A tryptophan on a helix, with an arginine one turn away, is the landmark of this site on a macro domain-containing protein. The binder is a nanobody (VHH) of 117 residues. All structures and outcomes here come from computation, and none has been measured in an experiment.

Target sequence: MQFPTPPTGTIFVFGSNLAGRHGKGAALTAVRRHGAIPGQGEGLQGQSYGIPTKDERIATLSLDRIEWHVIRFVEFAIDNPQLRFFVTRIGCGLAGYDDDEIAPFFKDAPENCMLPAGWRS

Starting nanobody: EVQLVESGGGLVQPGRSLTLSCAASGSTVSRHEFGWYRQAPGKQRELVAAILRDYTFYADSVKGRFTISRDNAKNSIYLQMNSLRPEDTALYYCARVPLGFFNYEYWGQGTQVTVSS

Computed backbone of the complex, before any changes:
């Protein structure tokens, strides 16, 4: 199995579903403007990165599941200091969580992550 | 080359325990995500437990009964399975998950766990 060529520059980080159906909101923007891949629910895709907040049936994931996917993202960002990550308010749109419920998951995000306003503390 | 070799499966009675082992080569266990997955007959493969650095994750169906751990000196990942139930019967796989590239997992051959009277 061969890894794709890593991108350069700024990566658009959006909330996704596990089926990769990028039909609304930040996920649609990711397809239209950042090379997100229909059918791919998680991880690096084009100039974007999907953090799953909904399952393959578009039902909202529990906070524990979202936290795990955020941990995966944060560790990827730590391992790739040459990239910058523009993080949207994942989980706070159609998935319905409050900023106060999601923002703490990003407490260890490295400085190459541009987080939503008020999410760094 | 990454190679993962599972062991420790077997036939056990309900309520008993097993420890699964995954010996890794070509990849250090301290640096990457490793997970235990299982596939029962007629079902899709599902994540059971995962470990990444000091973080762990467990499926709801196994919380409180299963524990994933890592031994860096032996370059191995373990799954302690307590209070086994017939519904835990499955082929159990160890997998290494490359961060960011989640369609590129490395898989072992699997070890069978059968929980039956």
């Amino acid at each position: 199995m061969q890894f794709p060529t890593p991108p350069t520059g700024t990566i658009f980080v959006f909330g996704s579903n596990l089926a990769g159906r990028h039909g609304k909101g930040a996920a649609l923007t990711a397809v239209r403007r950042h090379g997100a891949i229909p059918g791919q629910g998680e991880g690096l895709q084009g100039q974007s990165y999907g953090i799953p907040t909904k399952d393959e049936r578009i039902a909202t994931l529990s906070l524990d599941r979202i936290e795990w996917h955020v941990i995966r993202f944060v560790e990827f960002a730590i391992d790739n200091p040459q990239l910058r990550f523009f993080v949207t308010r994942i989980g706070c749109g159609l998935a319905g969580y409050d900023d106060d419920e999601i923002a703490p998951f990003f407490k260890d995000a490295p400085e190459n992550c541009m987080l939503p306003a008020g999410w760094r503390s | 080359e990454v190679q993962l070799v599972e062991s420790g499966g077997g036939l056990v009675q309900p309520g008993r325990s097993l420890t699964l082992s995954c010996a890794a080569s070509g990849s250090t266990v301290s640096r990457h995500e490793f997970g235990w997955y299982r596939q029962a007959p007629g079902k899709q493969r599902e994540l059971v437990a995962a470990i990444l650095r000091d973080y762990t994750f467990y499926a709801d169906s196994v919380k409180g009964r299963f524990t994933i751990s890592r031994d860096n000196a032996k370059n191995s990942i373990y799954l302690q399975m307590n209070s086994l139930r017939p519904e835990d019967t499955a082929l159990y796989y160890c997998a290494r998950v490359p961060l960011g590239f989640f369609n590129y997992e490395y898989w072992g051959q699997g070890t069978q766990v059968t929980v039956s009277s």

Numbering is sequential along each chain and follows no antibody scheme. At the start, the target's W68 is surrounded by the binder's E33 from CDR1 and A50, L52, Y55 and F57 from CDR2. Salt bridges join binder E33 to target R72, binder R53 to target E75 and D79, and binder K63 to target D64. CDR3 reaches across to the target's E42–L44 loop and N-terminus. Each mutant is made from the current lead, initially this design, and compared with it.

## Mutant 1: F101I

The binder's F101, in CDR3, rests against target P4 and L44. With isoleucine here, the mutant scores level with the current lead and is not kept. I101 holds on to P4 but loses L44, which suggests that a smaller hydrophobic group is enough at this position.

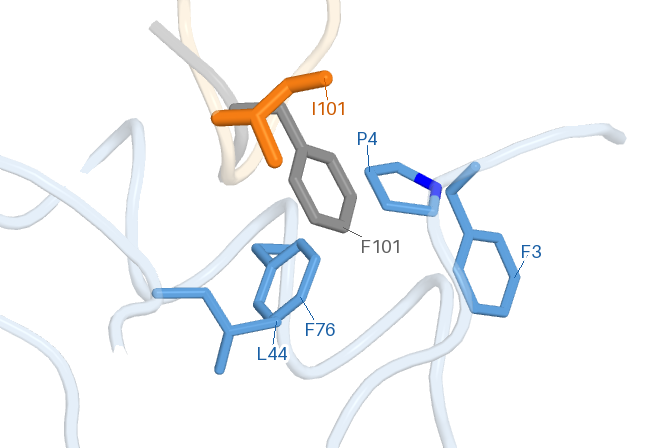
F101I is shown with the old side chain in gray, the new one in orange, and target F3, P4, L44 and F76 in blue. These views use one predicted model apiece and draw its polar contacts as dashes; the text follows the consensus of the predictions, so the two can differ.

## Mutant 2: F34M+Y104D

F34 in CDR1 has no lasting contact with the target, while Y104 in CDR3 lies along target M1, Q2, F3 and P4. The double mutant is far less likely to bind, by the model, and is discarded. It cannot be placed reliably on the target. Aspartate may be a poor substitute for a broad ring, or methionine may disturb the nanobody's own packing.

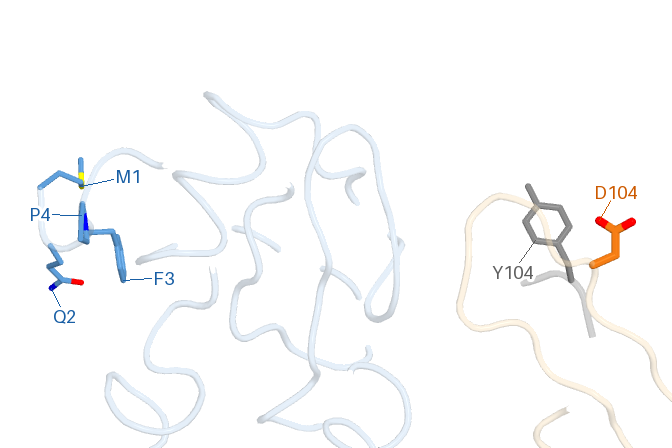
Y104D is shown beside target M1, Q2, F3 and P4.

## Mutant 3: L99I

L99 in CDR3 nestles among R72, E75 and F76 on the target helix. With its isomer isoleucine, the design is predicted to bind worse, so leucine stays. I99 no longer reaches R72, and binder F102 loses target G43 and R72, although binder E33 gains a hydrogen bond to target W68. Branching closer to the backbone probably alters how the loop sits.

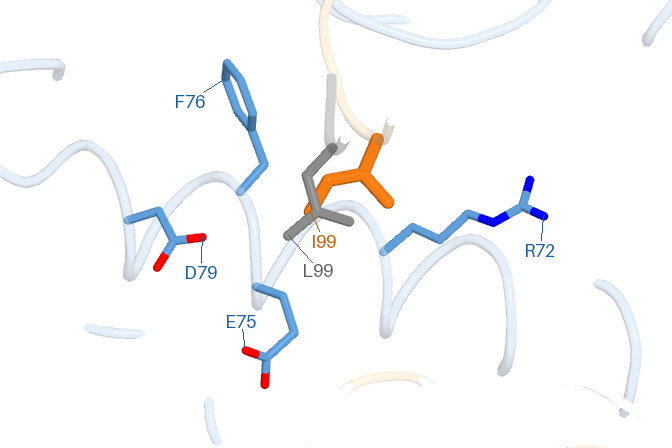
L99I is shown with target R72, E75, F76 and D79.

## Mutant 4: F57Y+Y104F

One mutation adds a hydroxyl to F57 in CDR2, which covers target R65 and W68. The other removes the hydroxyl from binder Y104, which lies on the target's N-terminus. Together they score below the current lead and are dropped. Y57 keeps the same partners, while F104 loses target Q2. That loss may contribute, but either mutation could be responsible.

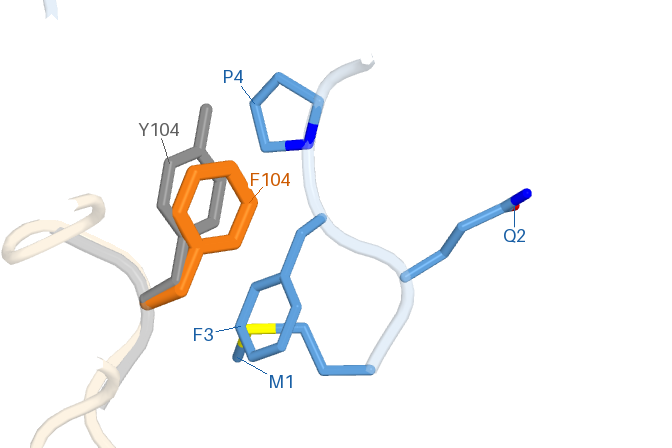
Y104F is shown against target M1, Q2, F3 and P4.

## Mutant 5: Y55H

Y55 in CDR2 leans on target W68 and I71 and hydrogen-bonds to target D108. The histidine mutant is predicted to bind better and becomes the current lead. H55 still touches W68 and I71, but now meets target E75 and hydrogen-bonds to it in place of D108. The shorter ring seems to preserve the packing while putting a polar nitrogen near a carboxylate on the same helix.

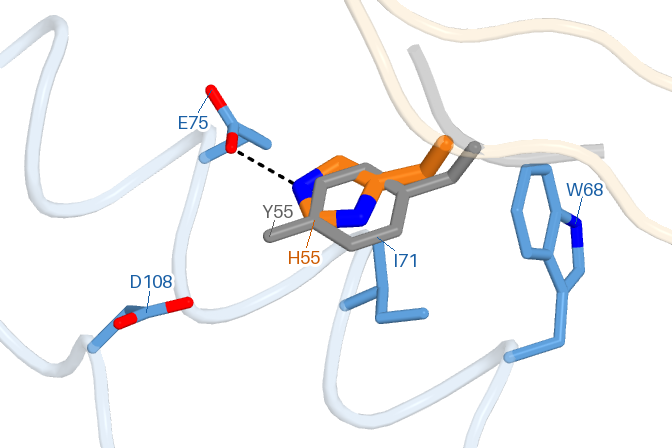
Y55H is shown with target W68, I71, E75 and D108.

## Mutant 6: F102P

In the current lead, F102 of CDR3 sits against target E42. Proline makes the design more likely to bind, by the model, and is carried forward. P102 contacts target G43 as well as E42. Its compact ring restricts the backbone, which may hold CDR3 in a shape that suits this target loop.

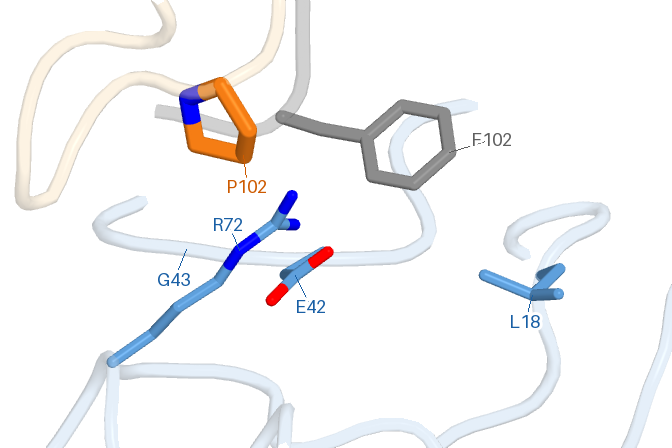
F102P is shown among target L18, E42, G43 and R72.

## Mutant 7: D54G+E105P

Neither D54 in CDR2 nor E105 in CDR3 touches the target consistently. The double mutant scores above the current lead and replaces it. The new residues make no regular contact either, and binder Y104 loses target P4, so contacts do not explain the gain. Altered loop conformations or less negative charge near an acidic site might, but neither mutation can be credited alone.

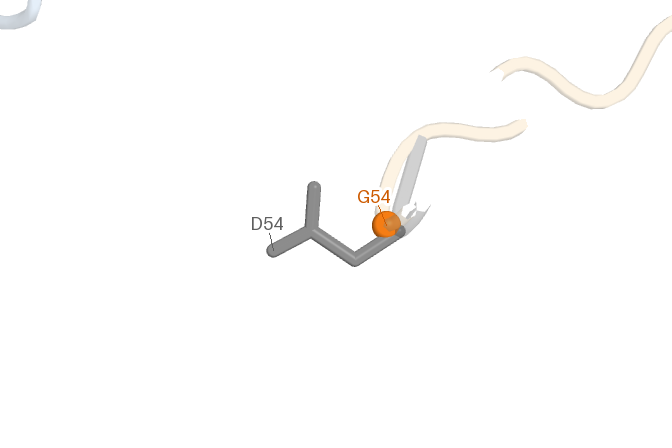
D54G is shown with no target residue near enough to draw.

## Mutant 8: L99D

Aspartate puts a charge where binder L99 meets target R72, E75 and F76. Predicted binding is much worse, and the mutant is set aside. D99 only grazes F76. The hydrogen bonds from binder H55 to target E75 and from binder G100 to target L44 disappear, as does the contact of binder P102 with target E42. The carboxylate is probably costly to bury and repelled by E75. Taken with L99I, this suggests that both shape and hydrophobicity matter here.

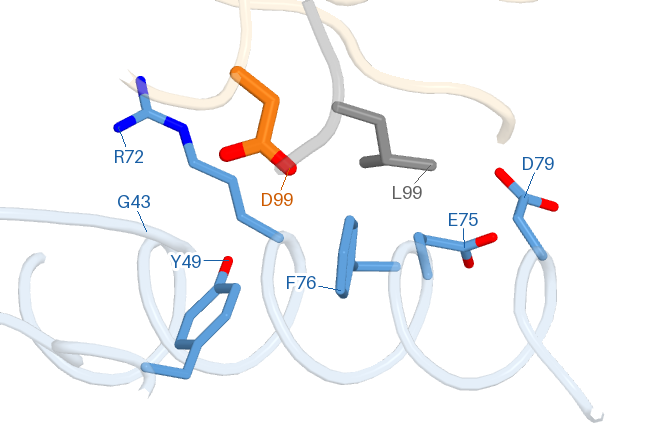
L99D is shown with target G43, Y49, R72, E75, F76 and D79.

## Mutant 9: N103D

N103 in CDR3 only brushes target Q40, G41 and E42. With aspartate, the design is predicted to bind about as well, and the current lead stands. D103 forms a hydrogen bond to the G41 backbone but brings its negative charge close to E42, so benefit and penalty may cancel.

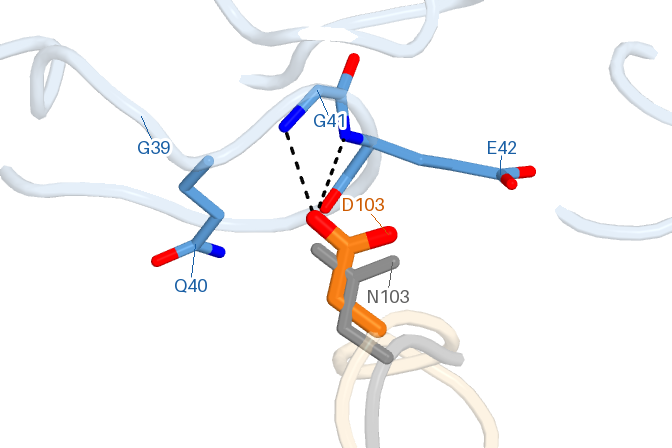
N103D is shown beside target G39, Q40, G41 and E42.

## Mutant 10: N103S

Serine shortens the same binder side chain at the edge of target Q40, G41 and E42. The mutant scores on a par with the current lead, and asparagine remains. S103 skims those residues just as lightly. This position appears to accept various small polar groups.

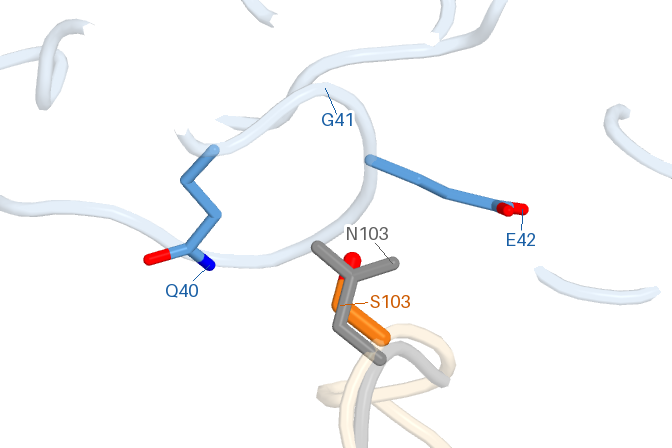
N103S is shown beside target Q40, G41 and E42.

## Mutant 11: I51Q+R53I

In CDR2, I51 has marginal contact with target W68, while R53 forms salt bridges with target E75 and D79. This pair scores far below the current lead and is not retained. No dependable bound structure emerges. Isoleucine cannot pair with the acidic residues, a plausible cause, but glutamine at 51 could also unsettle the packing beneath CDR2.

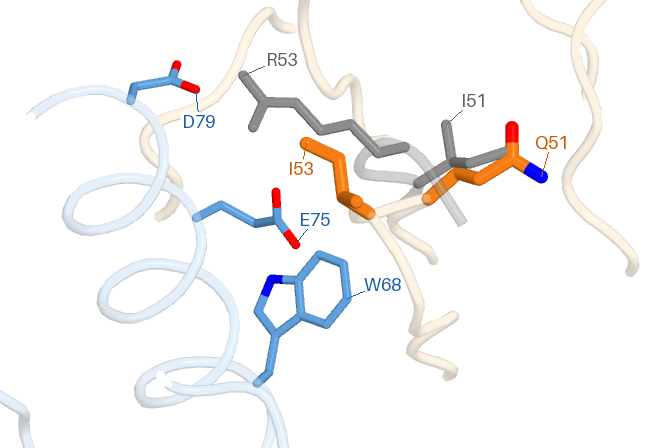
I51Q+R53I is laid onto the earlier design's pose, with target W68, E75 and D79.

## Mutant 12: L52G+F57Y

Binder L52 spans target W68, R72 and E75, and binder F57 now covers target D64, R65 and W68. Mutating both leaves a design predicted to bind far worse, so the current lead holds. G52 scarcely reaches W68, and Y57 loses D64. Binder H55 also loses its hydrogen bond to E75, and binder L99 its contact with R72. Removing leucine probably opens a central gap, although F57Y is never tested alone and may share the blame.

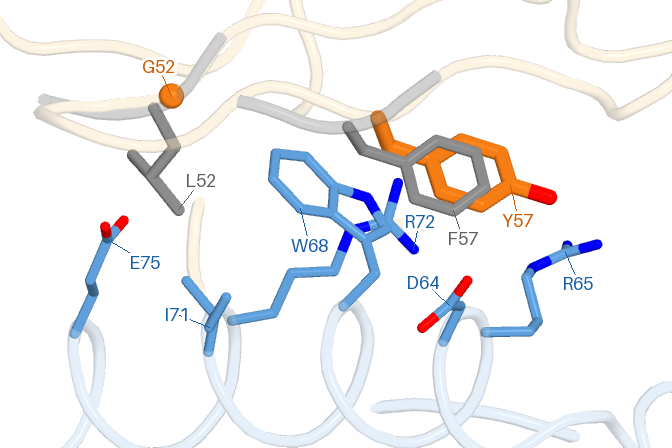
L52G+F57Y is shown along target D64, R65, W68, I71, R72 and E75.

## Mutant 13: R31Q

R31 in CDR1 makes glancing contact with target D79. By the model, the glutamine mutant is about equally likely to bind, and it is not adopted. Q31 has no persistent target partner. A positive charge so loosely associated with the acidic patch apparently adds little.

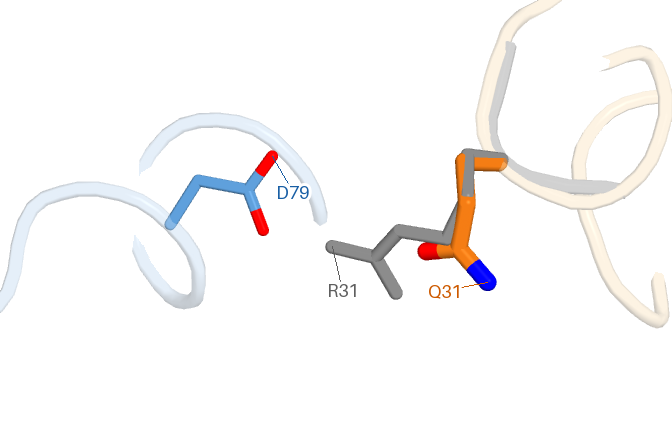
R31Q is shown near target D79.

## Mutant 14: T56V+G100R

T56 in CDR2 lies at the fringe of target W68, while G100 in CDR3 hydrogen-bonds to target L44, backbone to backbone. The mutant scores below the current lead and is dropped. V56 remains at the fringe, but R100 loses the backbone bond and finds no stable partner. Binder L99 and P102 lose target F76 and E42, respectively, though binder N103 gains a hydrogen bond to E42. Glycine may be what lets the backbones approach, but an effect of T56V cannot be excluded.

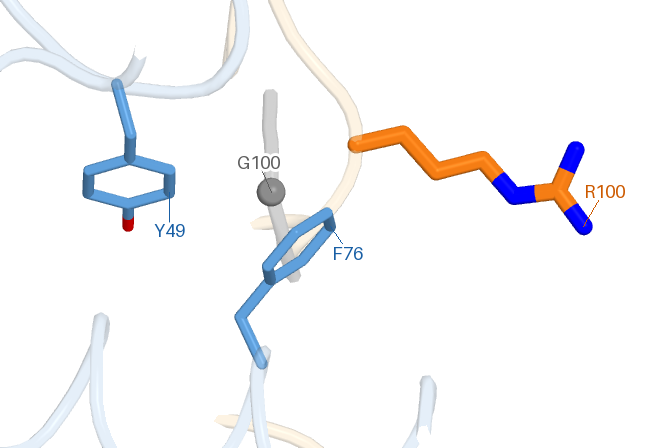
G100R is shown with target Y49 and F76.

## Mutant 15: E33M

E33 in CDR1 lies against target W68, hydrogen-bonds to it and forms a salt bridge with target R72. With methionine, the design is less likely to bind, by the model, so glutamate stays. M33 touches both residues but makes neither polar interaction. Binder L52 and H55 also lose W68, and binder F57 loses target D64. A side chain of similar length seems insufficient without the carboxylate to pair with the indole and the arginine.

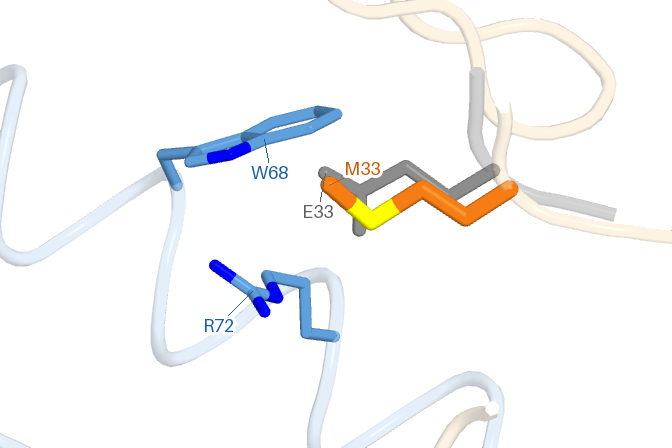
E33M is shown with target W68 and R72.

## Mutant 16: V97G

V97, near the base of CDR3, hardly touches target R72. The glycine mutant is predicted to bind much worse and is discarded. G97 has no regular target contact, but so small a loss does not explain so large a drop. Valine may brace CDR3, whereas glycine would leave it more flexible.

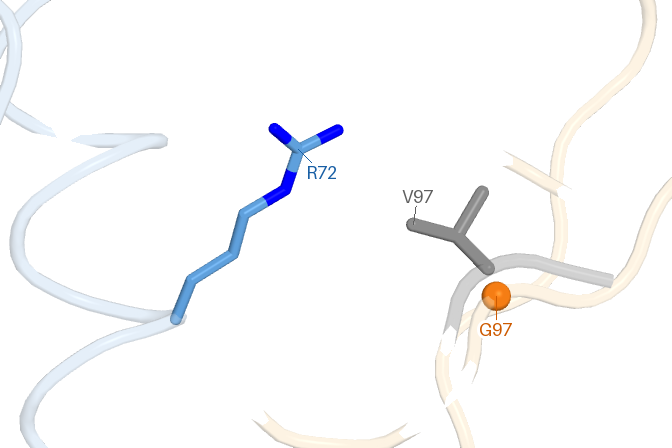
V97G is shown near target R72.

## Mutant 17: E33A+L52F

These mutations shrink binder E33, the partner of target W68 and R72, and enlarge binder L52, which contacts those residues and target E75. The result scores far below the current lead and is not kept. Its position on the target is too uncertain to assign contacts. The missing carboxylate would fit the E33M result, and the larger ring might also crowd the helix.

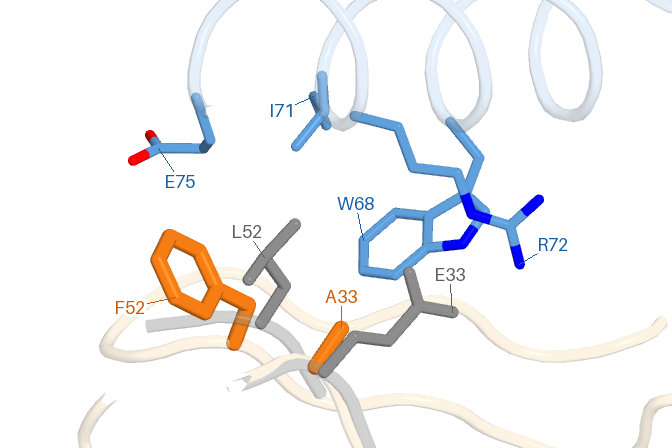
E33A+L52F is laid onto the earlier design's pose, with target W68, I71, R72 and E75.

## What the target wants

The best design carries D54G+Y55H+F102P+E105P. It is predicted to bind far better than the start, and its interface is modelled with confidence.

Final nanobody: EVQLVESGGGLVQPGRSLTLSCAASGSTVSRHEFGWYRQAPGKQRELVAAILRGHTFYADSVKGRFTISRDNAKNSIYLQMNSLRPEDTALYYCARVPLGFPNYPYWGQGTQVTVSS

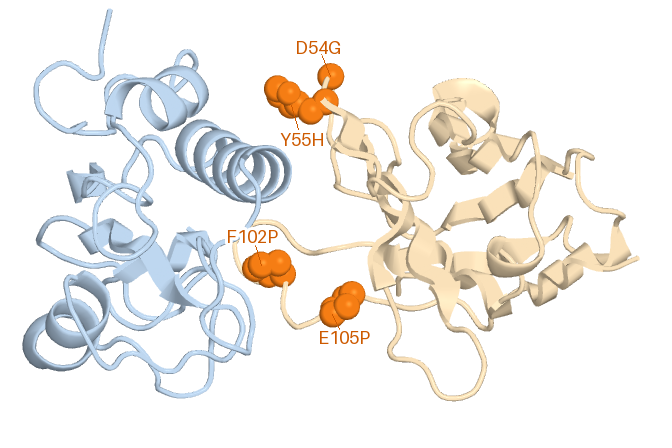
The final complex is shown with the target in pale blue, the binder in pale orange and the side chains that differ from the start as orange spheres.

The predictions favor a binder that covers the target helix around W68 with hydrophobic side chains and pairs with its charges. Binder A50, L52 and F57 enclose W68, while leucine at binder position 99 fits against target R72, E75 and F76. Glutamate at 33 engages target W68 and R72, and histidine at 55 combines packing with a hydrogen bond to target E75. Binder R53 and K63 meet the acidic residues at either end of the site, although neither is tested alone.

In CDR3, the predictions favor keeping valine at 97, glycine at 100 for the backbone bond to target L44, a hydrophobic residue at 101 and proline at 102. Binder positions 31 and 103 tolerate the polar replacements tried. The changes to avoid are a negative charge or branching near the backbone at 99, loss of the carboxylate at 33, and glycine at 97. Paired mutations also argue, less directly, against resizing 52, removing the positive charge at 53, adding bulk at 100 or replacing the tyrosine at 104.